# A minibinder interface on the Klebsiella pneumoniae lac repressor

Target, the lac operon transcriptional repressor: MHSLNIARSTTVFGDWSAASGWQKTFELLHLQPRISAIVVANDQMALGVLSALAQLNRSGSRAVSVTGYDDTADSLYFQPPLTTVAQDFDLLGKRAVERLIALMAAPQLRIRELLPTRLIVRQSAWPVAAAEDRQQTLAQLKALVEKL

Starting binder, 93 residues: SDRDVAKIKSKSNPRLDALKKGVKTYLKKSGIKFHIEDFPHGLKVKVPNNTYLIIPLPGGELVVLSIDDDDLDLLDEDFLFDFDFDDFDFDDD

The site had two main parts. The binder's first strand paired with target strands on either side, around V12 and A37–V39, and led into a loop beside target W16. Further along, the binder's first helix and later strands covered the target helix running from F89 to M104, while its fifth strand paired with target I111–L115. All structures and binding effects here were computed rather than measured, and may be mistaken.

## The first strand and the acidic tail

Binding-wise, the D91→F mutant was predicted to be unchanged. Neither side chain at this position in the binder's tail made steady contact with the target, so the added ring apparently had nothing to settle against. The starting design remained the running best.

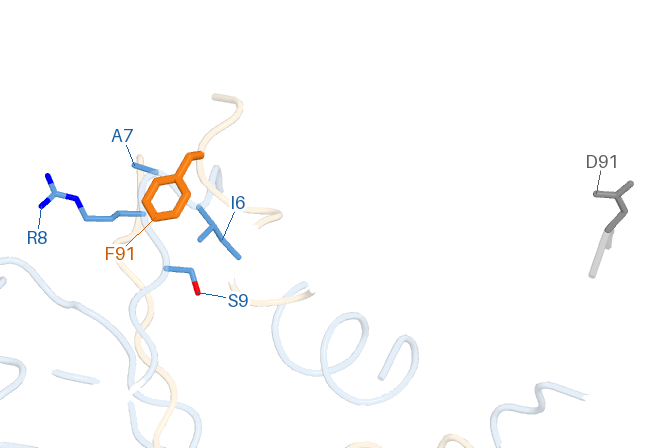
D91→F near target I6, A7, R8 and S9, with the old side chain gray, the new one orange and target residues blue. Only one of the repeated predictions is pictured each time, with dashes for its possible hydrogen bonds; the text goes by what most predictions agree on, which may be fewer bonds.

In the A6→Y, L27→F, I54→V mutant, modelled recognition of the target was intact. Binder A6 had rested against target L28 and I35 and made backbone hydrogen bonds to A37 and V39. Tyrosine kept none of these, and the pose shifted, costing neighboring strand contacts. F27 met target M104 instead of V97, and V54 only grazed A96. New contacts from binder P14 and R15 may have compensated, but the mutations were not kept.

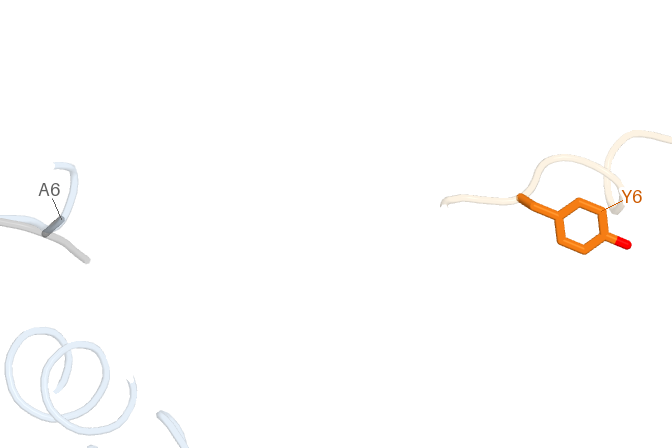
A6→Y, with the old binder overlaid on the new pose and no target residue close enough to draw.

Introduced alone into the running best, A6→S produced a predicted loss in binding and was dropped. Serine also lost alanine's contacts, and the pose again shifted. A hydroxyl may be poorly suited to a spot between target L28 and I35, although the contacts did not clearly explain why the tyrosine combination escaped a penalty.

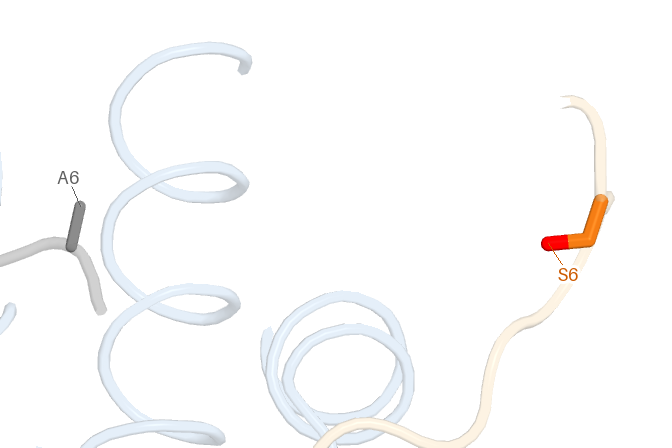
A6→S, with the old binder overlaid on the new pose and no target residue within drawing range.

Following F90→E, the modelled complex was about equally stable, and the running best stood. Binder F90 had lain against target R110, whereas glutamate found no lasting partner despite its complementary charge. This tail contact probably contributed little.

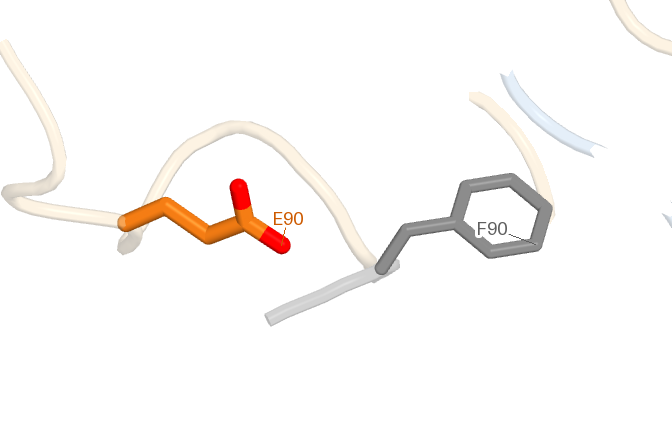
F90→E, with the old binder overlaid on the new pose and no target residue near enough to show.

## The strand core and the loop beside target W16

Per the model, binding after S10→I, G22→S and Y52→F moved neither up nor down, so none was adopted. Binder I10 traded serine's hydrogen bonds to target G14 and W16 for packing against D15 and W16. S22 added hydrogen bonds to the backbone of target F89 and D90, and F52 kept tyrosine's nonpolar partners. The gains and losses may have cancelled.

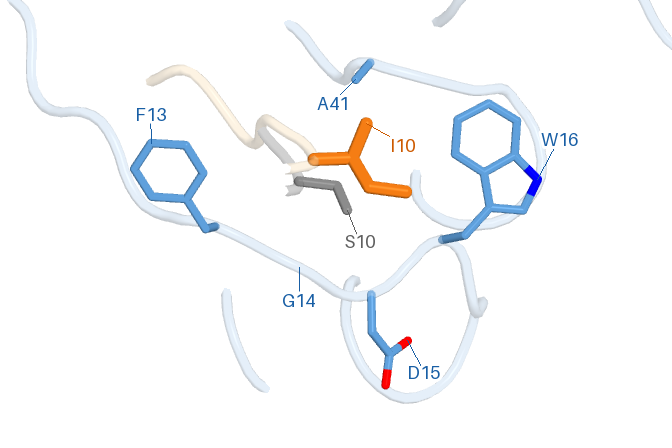
S10→I beside target F13, G14, D15, W16 and A41.

Predicted binding after I8→N, K9→R and P58→A was worse than that of the running best, which stayed in place. Binder I8 had nestled among target V12, L28, I38 and M45, and K9 had lain along T11 and F13. Both replacements lost these contacts and their backbone pairing as the pose shifted, while A58 still touched target L148. Placing a polar amide in a hydrophobic pocket was a plausible cause, though it was not tested alone.

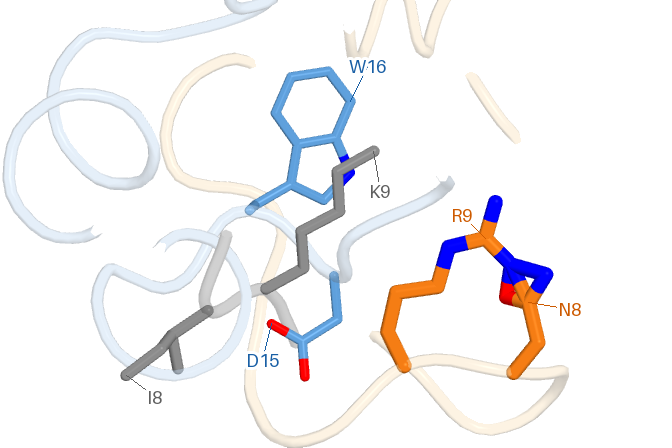
I8→N and K9→R, with target D15 and W16 drawn.

Binding-wise, the I8→D, K11→W, L62→V mutant was predicted to be impaired, and it was discarded. Aspartate, costly to bury, also lost the position 8 pocket, and the pose moved. Binder W11 gave up lysine's contact with target F13. The shorter V62 retained target L92 and its backbone bond to E113 but no longer reached R95, A96 or L115. Any of these losses could have contributed.

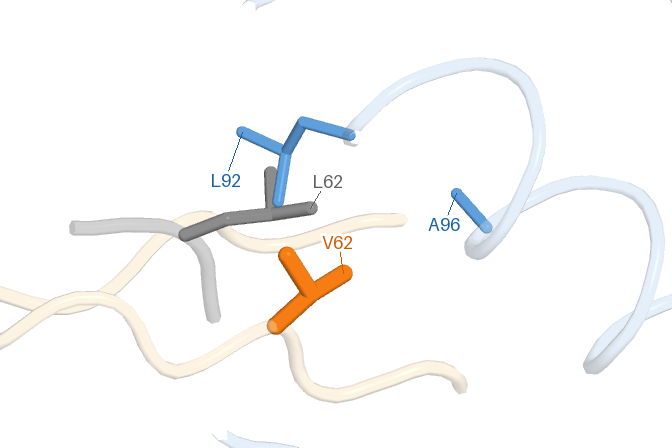
L62→V beside target L92 and A96.

In the K7→Y mutant, predicted recognition of the target was better. Lysine had touched target T11 and paired with the V12 backbone. Tyrosine kept both, added backbone pairing with T10, packed against V39, K147 and L148, and hydrogen-bonded to the backbone of L144. Its ring seemed to bridge the target's strands and C-terminal end, outweighing a lost backbone bond between binder G59 and target E146. This mutant became the running best.

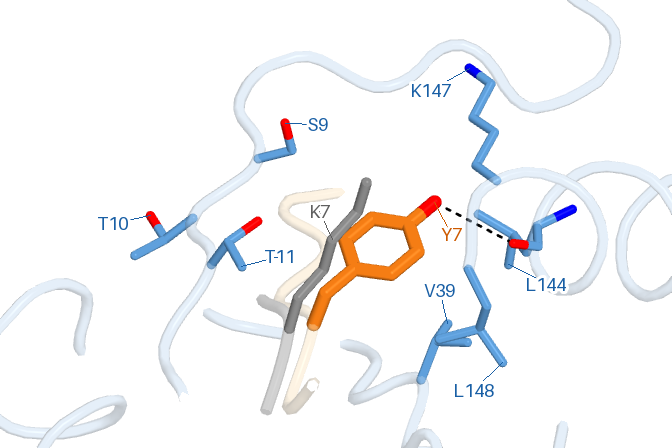
K7→Y among target S9, T10, T11, V39, L144, K147 and L148.

## The helical face and the fifth strand

Introduced into the running best, Y26→H produced no net change in predicted binding and was not retained. Histidine preserved the hydrogen bond to target D90 and the packing against D90, K94 and V97, and also touched G93. Either polar ring appeared able to fill this role.

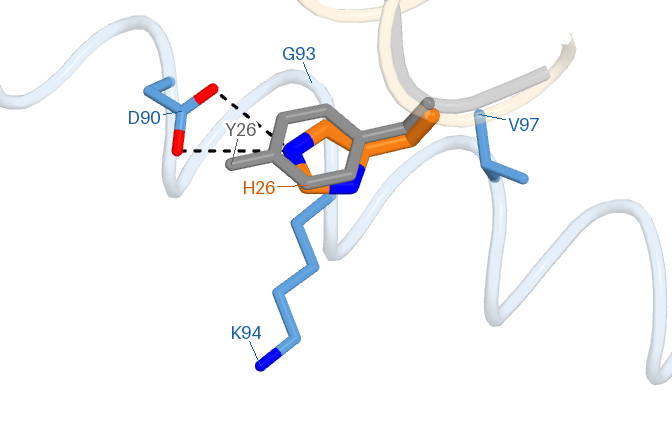
Y26→H against target D90, G93, K94 and V97.

Following Y52→F, L65→M and S66→K, the modelled complex was more stable, and all three were carried into the new running best. Binder F52 still covered target L100, L103 and M104, and M65 still touched R110. The clearest change was at 66. Serine had only contacted target P107, whereas lysine packed against L103 and L109, paired with the L109 backbone, and hydrogen-bonded to the backbone of L103 and A106. Lysine suits the exposed carbonyls at a helix end, which could explain the gain, but no mutant isolated it.

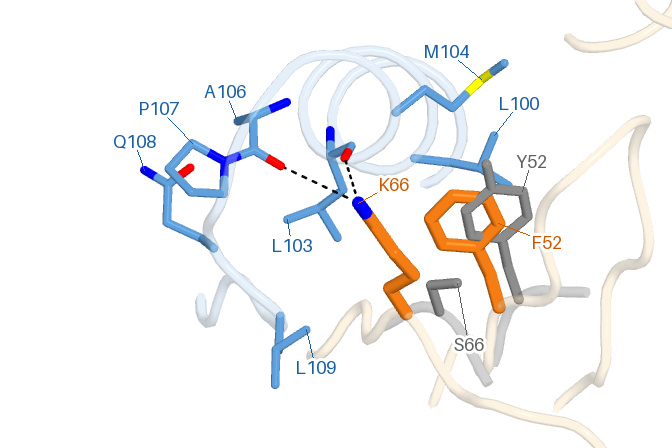
S66→K and Y52→F beside target L100, L103, M104 and A106–L109.

## The N-terminal strand and its surroundings

Per the model, binding after D4→N, P48→K and E77→D moved downward, so the running best was kept. Binder N4 held its backbone pairing with target S36 and A37 but lost aspartate's salt bridge to R34. Binder R3 also lost hydrogen bonds to target N5, A7 and S36. Positions 48 and 77 had no steady target contact before or after, so any effect from them was presumably indirect.

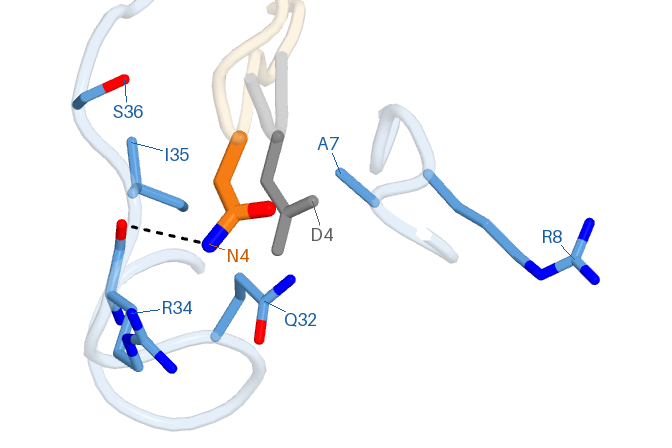
D4→N near target A7, R8, Q32, R34, I35 and S36.

Computed binding after Y7→F, S10→P and L19→F was worse than that of the running best, and the set was dropped. Binder F7 kept its strand pairing and much of its packing but lost target K147 and the hydrogen bond to L144. P10 could not donate serine's hydrogen bond to target W16 and would also constrain the loop. F19 added target G93 and A96 to its L92 contact. The cost could not be assigned to any one mutation.

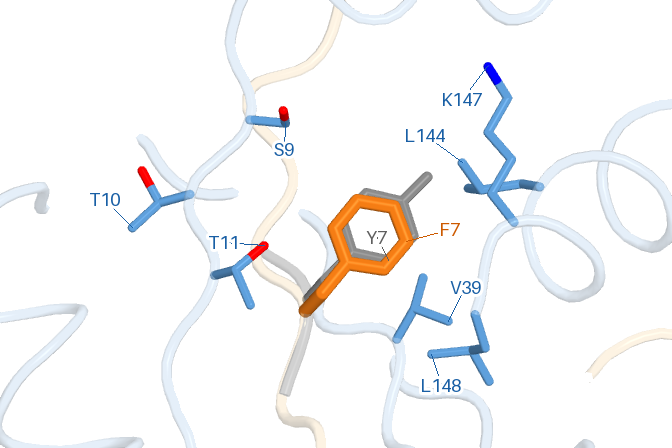
Y7→F among target S9, T10, T11, V39, L144, K147 and L148.

Binding-wise, the single D4→N mutant was predicted to be unchanged, and it was not adopted. Asparagine replaced the salt bridge with a hydrogen bond to the backbone of target R34, and binder R3 lost the same bonds as in the triple mutant. The salt bridge therefore seemed dispensable, pointing to P48→K, E77→D or the combination as the source of that earlier decline.

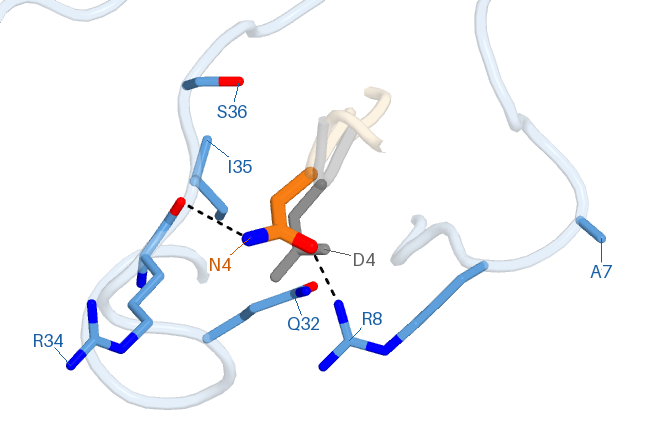
D4→N alone, with target A7, R8, Q32, R34, I35 and S36.

In the S10→R, G59→M, E61→Y mutant, modelled recognition of the target was far poorer, and the mutations were discarded. Binder R10 lost target W16 and touched only A41. M59 reached target E146, while Y61 exchanged the salt bridge with R112 for packing. Contacts at binder R3 and D4 also fell away. Crowding by arginine or the loss of a flexible loop glycine might have contributed, but the contacts alone did not account for so large a drop.

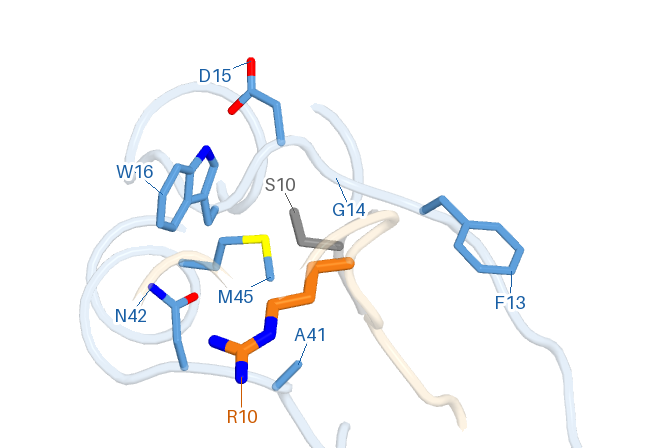
S10→R near target F13–W16, A41, N42 and M45.

Introduced into the running best, Y7→M, G22→N and E61→S produced no net change in predicted binding and were not kept. Binder M7 preserved the backbone pairing with target T10 and V12 and packed against T11 and L144. N22 hydrogen-bonded to the backbone of target F89, and S61 formed a hydrogen bond to R112 in place of the salt bridge. Neither tyrosine's hydroxyl nor that salt bridge seemed essential, although the new bonds may have masked a cost.

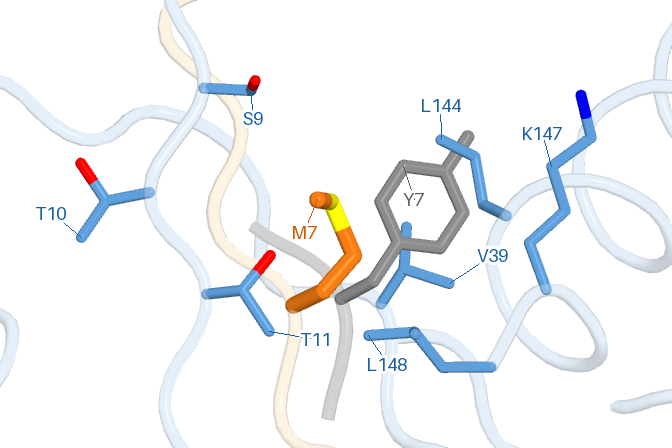
Y7→M among target S9, T10, T11, V39, L144, K147 and L148.

## What the target wants

The best design carried K7→Y, Y52→F, L65→M and S66→K. Its predicted binding was far better than that of the start, with a confidently modelled interface.

Final binder: SDRDVAYIKSKSNPRLDALKKGVKTYLKKSGIKFHIEDFPHGLKVKVPNNTFLIIPLPGGELVVMKIDDDDLDLLDEDFLFDFDFDDFDFDDD

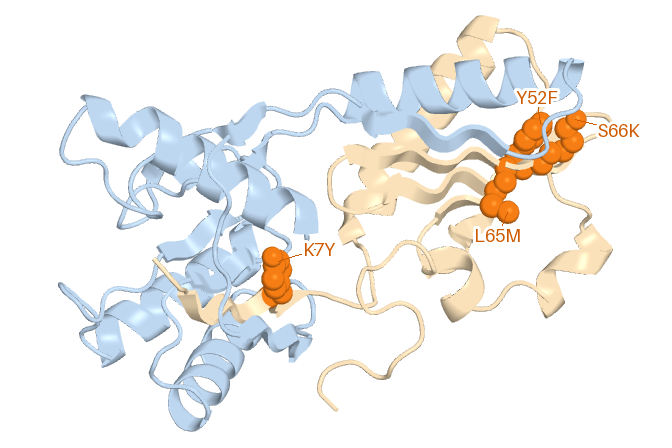
The final complex, with the target pale blue, the binder pale orange and the side chains changed from the start as orange spheres.

The predictions favored a first strand paired with the target on both sides, with alanine at binder position 6 and hydrophobic isoleucine at 8. Position 7 suited a large uncharged side chain reaching target L144, and tyrosine there gave the only improvement traced to a single mutation.

Across the target helix, the favored design kept nonpolar residues at binder positions 19, 23, 27, 52, 54, 62 and 64, though none was tested alone. A hydrogen-bonding ring served at 26, and lysine at 66, together with F52 and M65, was favored at the helix end. The tail changes brought no predicted benefit, and the salt bridges from binder positions 4 and 61 appeared replaceable.

The predictions argued against serine at binder position 6 and, on evidence from combined mutations only, against polar residues at 8 and proline or arginine at 10. The combination of R10, M59 and Y61 was the clearest one to avoid.